The binder covers a largely hydrophobic surface of helices, loops and short stretches of strand on a PPM-type phosphatase domain-containing protein from Acidobacteriota. Nothing here is measured: the structures and all effects on binding are computed.

Target sequence: MLRAFATTDRGPIRRTNEDAFVIDDELGVLIVADGMGGHAAGEVASRLAVEAIVGFLKRSHGEHEYSWPYGIEPHLSLNGNRLRTAIHLANRRVFRAGESHDEYTGMGTTVVCALIAGHQMIVGHVGDSRLYLLRDGLLTQTTQDDSWAAMVLGSSAFGPDAAQQHPMRNVLTNVLGAREQTDVHLQEQILAEGDRLLLCTDGLHGTLDLDALAAVLAEGTDARECADALVKKAIDGGTRDNVTALVAFCEGASHG

Starting nanobody, numbered sequentially rather than by an antibody scheme: EVQLVESGGGLVQAGGSLRLSCAASGSISSNDWMGWYRQAPGKQRVVVASISGDGDTYYSNSVKGRFTISRDNAKNTVYLQMNSLKPEDTAVYYCWLAKNLRFIYWGQGTQVTVSS

At the start, the binder's CDR3 residues Arg102 and Ile104 make backbone hydrogen bonds with target Leu172. Binder Trp33 lies against the target's His166–Met168 loop, and framework Val47 meets target Trp148, Met151 and Val152. Each variant edits the working design, meaning the best binder so far.

The first variant is p.Leu101Phe/p.Arg102Tyr, in CDR3. Leu101 touches target Met168 and Val171, while Arg102 rests on target Met36. On this prediction, the pair would make binding much weaker. No reliable bound arrangement emerges, so crowding by the new rings is only a guess.

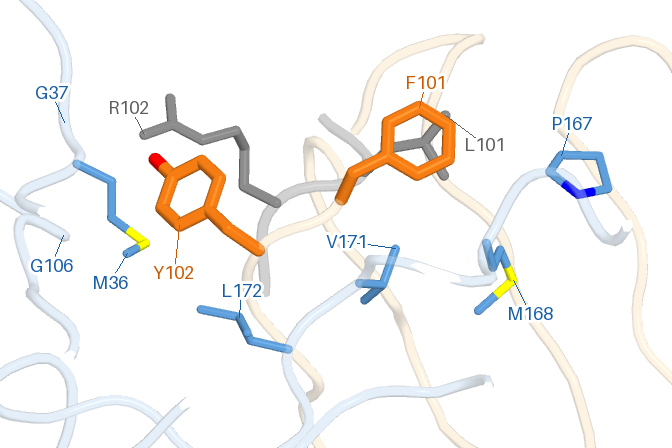
Edits p.Leu101Phe/p.Arg102Tyr near target Met36, Met168 and Val171, with old side chains gray, new ones orange and target residues blue. Only one of the repeated predictions is pictured each time, with dashes for its possible hydrogen bonds; the description keeps to bonds found in a majority of the models.

Variant p.Arg102Lys/p.Ile104Glu changes both residues bonded to target Leu172; Ile104 also touches target Trp148, Val171 and Thr173. The expected effect on affinity is strongly detrimental. Again the binder cannot be placed with confidence. Burying a carboxylate among nonpolar groups is a plausible cause, though the edits are not separated.

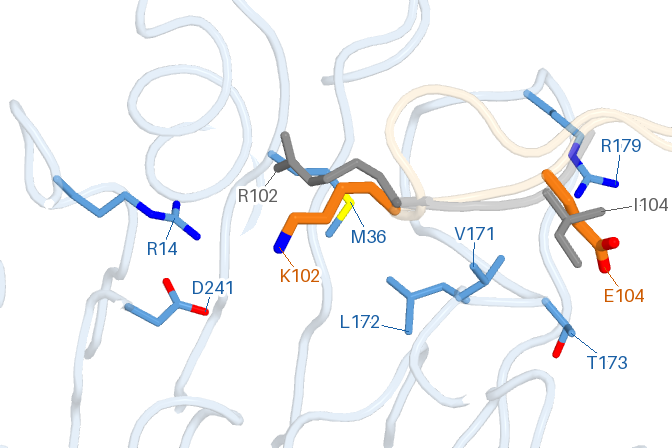
Edits p.Arg102Lys/p.Ile104Glu near target Met36, Val171, Leu172 and Thr173.

Variant p.Tyr58Gln/p.Ile104Leu replaces the same isoleucine and a CDR2 tyrosine that lies against target Phe158 and His166. If these edits are made, binding is predicted to be better, and they enter the working design. Gln58 keeps Phe158 and hydrogen-bonds to His166. Leu104 gives up target Trp148 but holds its other contacts, and binder Ala98 now reaches target Val171. Either the polar bond or the reshaped hydrophobic fit could account for the gain.

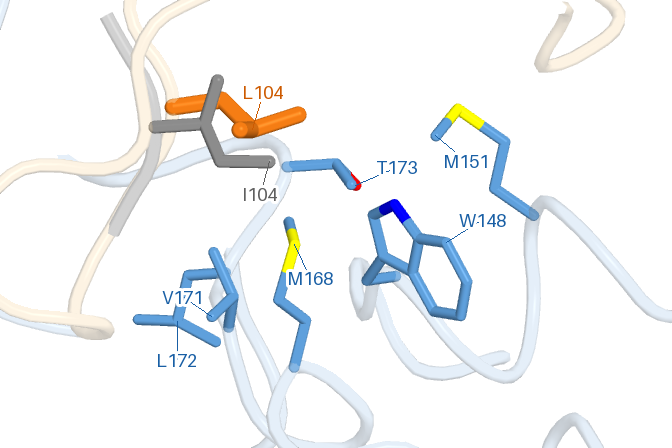
Edit p.Ile104Leu near target Trp148, Val171, Leu172 and Thr173.

In p.Ala98Phe/p.Arg102Trp, CDR3 loses an alanine touching target Met168 and Val171, and the arginine beside target Met36. Predicted binding is about the same, so the working design stands. Phe98 keeps the alanine's partners, and Trp102 spreads onto target Gly108, Leu172, Val175 and Ala178. The framework also gains contacts, but losses elsewhere, including the bond from binder Gln58 to target His166, may offset these additions.

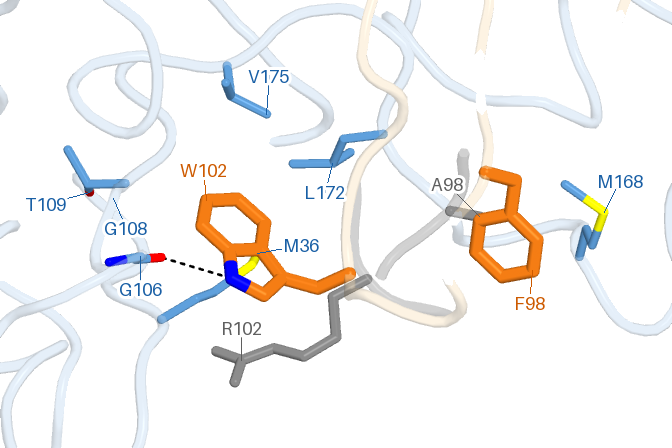
Edits p.Ala98Phe/p.Arg102Trp near target Met36, Gly108, Met168 and Val175.

Variant p.Ser50Arg/p.Ala98Leu changes that alanine along with CDR2 Ser50, which just grazes target His166. The modelled effect on affinity is strongly detrimental, with no dependable complex to inspect. Since position 98 accepts phenylalanine in the previous variant, the long, charged arginine is the likelier cause.

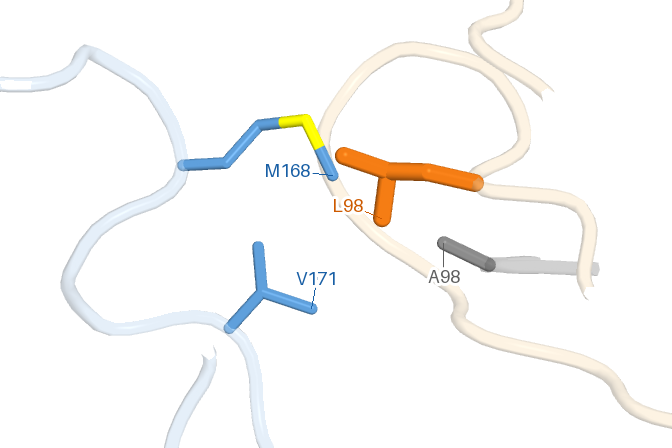
Edit p.Ala98Leu near target Met168 and Val171.

Variant p.Trp33Tyr/p.Leu101Val alters the CDR1 tryptophan on target His166, Pro167 and Met168, and the leucine on target Met168 and Val171. With both edits, binding is expected to be poorer. Tyr33 loses His166, and although Val101 keeps its partners, binder Ala98 loses Val171. Smaller side chains may cover this loop less fully.

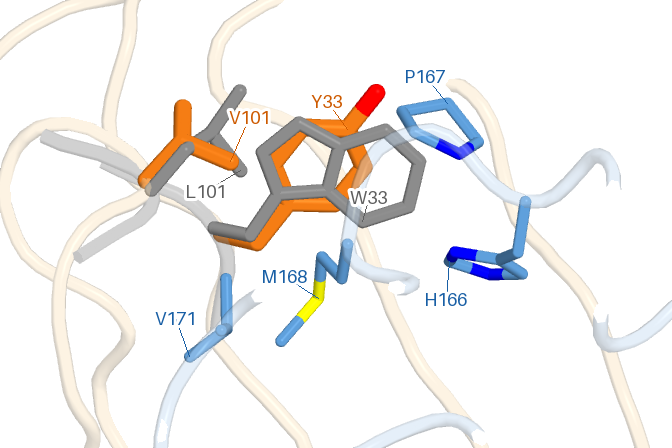
Edits p.Trp33Tyr/p.Leu101Val near target His166, Pro167, Met168 and Val171.

Variant p.Ser50Pro changes only the serine at the edge of target His166. On this prediction, it would make binding stronger, and it joins the working design. Pro50 sits against target Trp148 and His166, and binder Asn61 gains a backbone hydrogen bond with target Ala157. A compact nonpolar ring probably suits these aromatic neighbors better than a hydroxyl does, and it may steady the backbone.

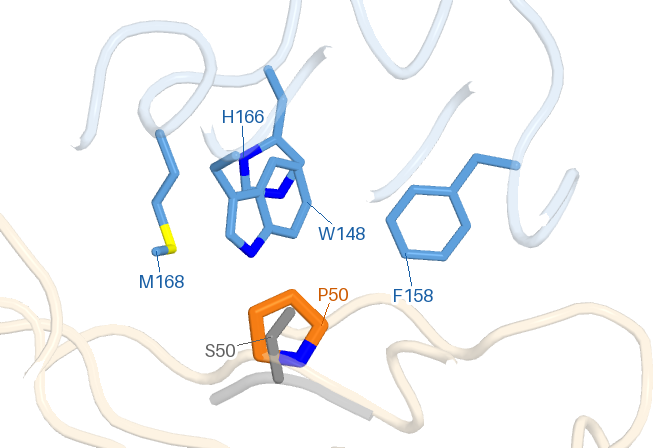
Edit p.Ser50Pro near target Trp148, Phe158 and His166.

Variant p.Leu101Ile/p.Arg102Phe returns to CDR3, where Leu101 spans target Met168 and Val171 and Arg102 now makes only its backbone bond to target Leu172. The computed effect on affinity is strongly detrimental. Phe102 keeps that bond and adds nothing, while Ile101 loses Met168. Branching nearer the backbone may fit poorly at 101, as the valine variant also suggests, but phenylalanine could share the blame.

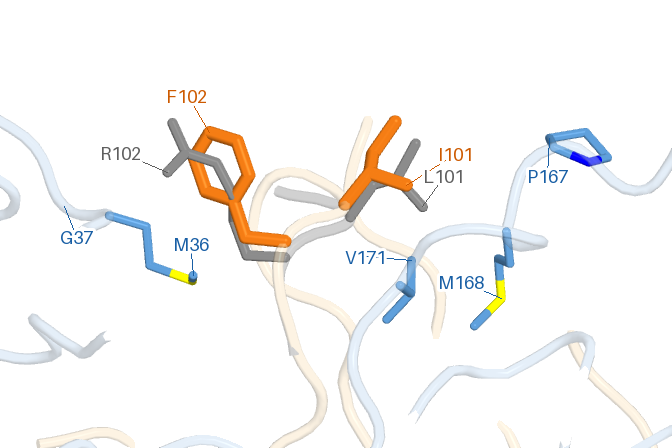
Edits p.Leu101Ile/p.Arg102Phe near target Met36, Met168 and Val171.

Variant p.Arg102Glu/p.Phe103Tyr reverses the charge at 102 and adds a hydroxyl to the ring lodged among target Met36, Leu172, Val175 and Ala178. If both are made, binding is expected to be better, and both are carried forward. Tyr103 retains those contacts and hydrogen-bonds to the backbone of target Gly106, while Glu102 preserves the Leu172 bond. The added polar anchor is a reasonable explanation, although the charge change may contribute.

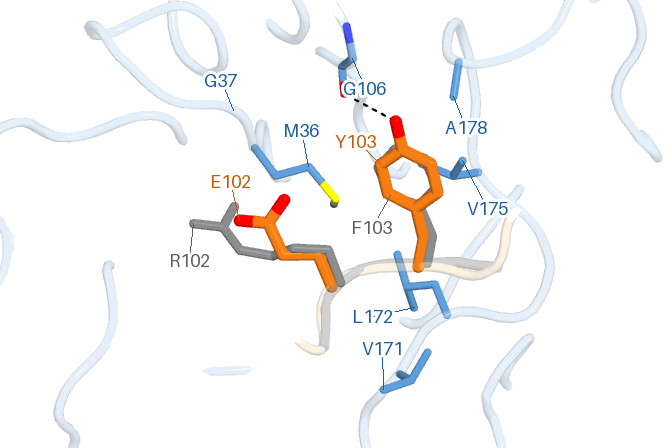
Edits p.Arg102Glu/p.Phe103Tyr near target Met36, Gly106, Leu172 and Val175.

Variant p.Tyr59Arg replaces a CDR2 residue that only brushes target Phe158. On this prediction, it would weaken binding. Arg59 is just as peripheral, but binder Gln44 loses a hydrogen bond to the backbone of target Gly154. The local contacts do not explain the decline.

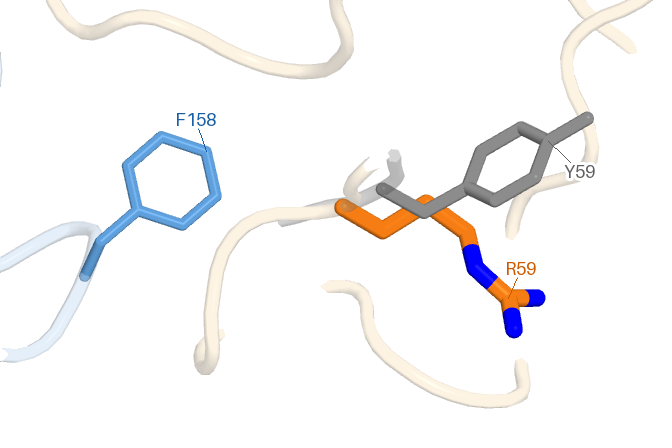
Edit p.Tyr59Arg near target Phe158.

In CDR1, p.Ser30Gly/p.Trp33Phe changes a serine with no lasting target contact and the tryptophan on target His166, Pro167 and Met168. Essentially no effect on affinity is expected, and neither edit is kept. Phe33 holds the same partners, Gly30 stays free, and binder Arg45 gains a bond to the backbone of target Thr173. A smaller aromatic ring appears sufficient here.

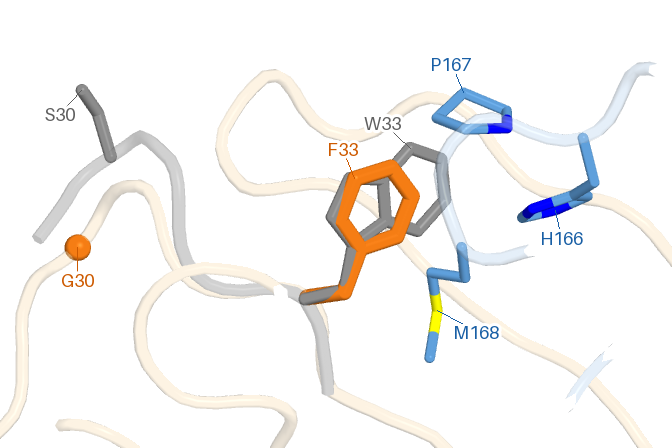
Edits p.Ser30Gly/p.Trp33Phe, with target His166, Pro167 and Met168.

Variant p.Ser30Gly/p.Asp54Gly removes side chains in CDR1 and CDR2 that do not consistently reach the target. If it is made, predicted binding is comparable, leaving the working design unchanged. Neither glycine engages the target, which probably explains the indifference.

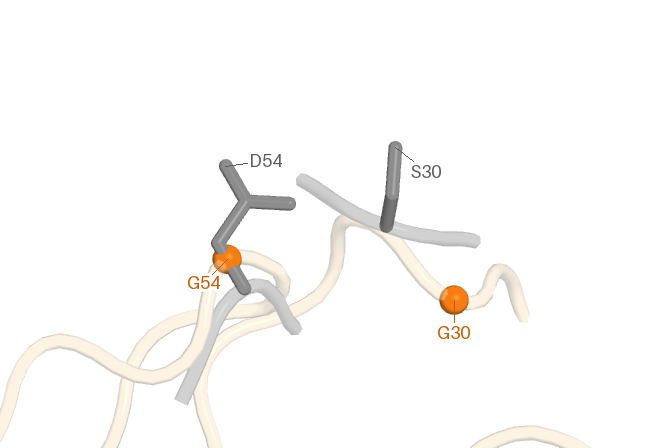
Edits p.Ser30Gly/p.Asp54Gly, with no target residue near enough to draw.

Variant p.Trp33Phe/p.Tyr105Ser again replaces the tryptophan on the target's His166–Met168 loop, together with a CDR3 tyrosine skimming target Gly106. On this prediction, binding would be little different, and the pair is set aside. Phe33 preserves the loop contacts, while Ser105 has no stable partner. Binder Arg45 gains its bond to target Thr173 as binder Gln44 loses its bond to target Gly154, possibly an even trade.

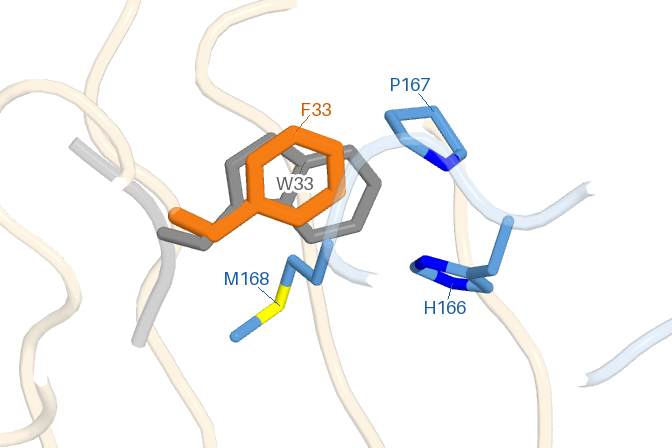
Edit p.Trp33Phe near target His166, Pro167 and Met168.

Variant p.Asp56Ser removes a CDR2 charge that has no persistent partner on the target. No appreciable effect on affinity is expected, and the working design stays. Serine likewise makes no lasting contact, suggesting that this position contributes little.

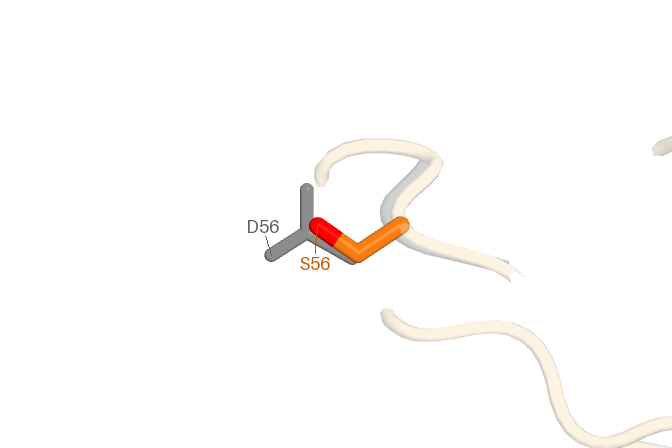
Edit p.Asp56Ser, with no target residue near enough to draw.

Variant p.Tyr103Pro replaces the CDR3 ring that meets target Met36, Leu172, Val175 and Ala178 and bonds to target Gly106. If it is made, binding is predicted to be much poorer. Pro103 reaches only Val175, binder Leu101 loses target Met168 and Val171, and binder Gln44 loses its hydrogen bond. Proline probably both vacates the aromatic site and distorts the neighboring backbone.

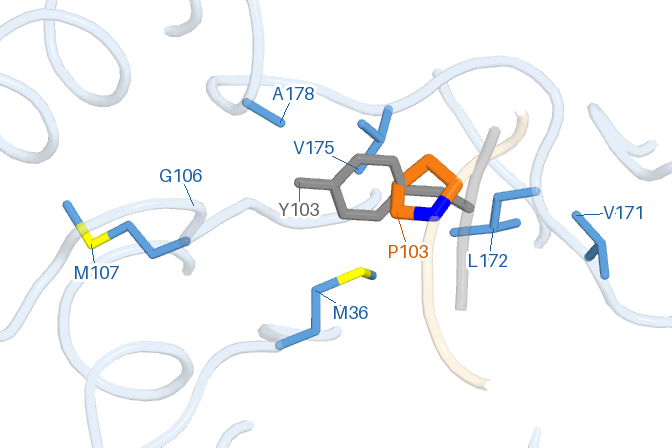
Edit p.Tyr103Pro near target Met36, Gly106, Leu172, Val175 and Ala178.

The best design overall carries p.Ser50Pro/p.Tyr58Gln/p.Arg102Glu/p.Phe103Tyr/p.Ile104Leu. It is predicted to bind far better than the starting nanobody, and its interface is modelled with confidence.

Final sequence: EVQLVESGGGLVQAGGSLRLSCAASGSISSNDWMGWYRQAPGKQRVVVAPISGDGDTQYSNSVKGRFTISRDNAKNTVYLQMNSLKPEDTAVYYCWLAKNLEYLYWGQGTQVTVSS

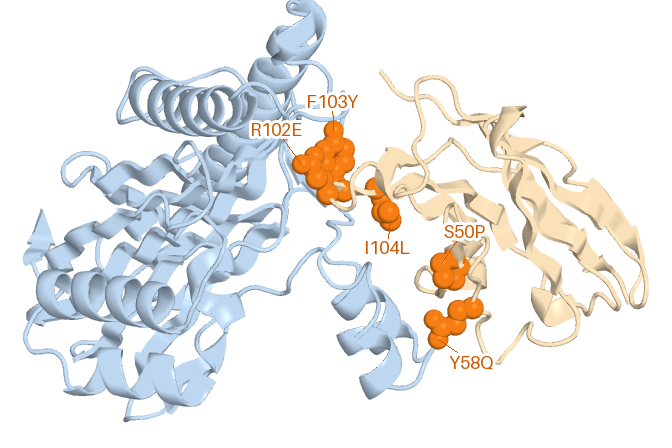
The whole final complex, with the target pale blue, the binder pale orange and side chains that differ from the start as orange spheres.

For this target, the predictions favor a CDR3 whose backbone bonds to target Leu172 through positions 102 and 104, with hydrophobic side chains around it. The preferred set is leucine at 101 across target Met168 and Val171, leucine at 104 against target Val171 and Thr173, and tyrosine at 103, which fills the site beside target Met36 and bonds to target Gly106. Position 102 accepts arginine, tryptophan or glutamate in the combinations seen. Most of these preferences rest on paired edits.

Around target Trp148, Phe158 and His166, the predictions favor proline at binder 50, the only gain traced to a single edit, along with a hydrogen-bonding glutamine at 58 and tryptophan or phenylalanine at 33. Framework Val47 and Trp106 also carry contacts but are untested, while binder positions 30, 54, 56 and 105 appear tolerant. The predictions argue against proline at 103 and arginine at 59 and, less directly, against replacing Leu101 or placing arginine at 50 or glutamate at 104.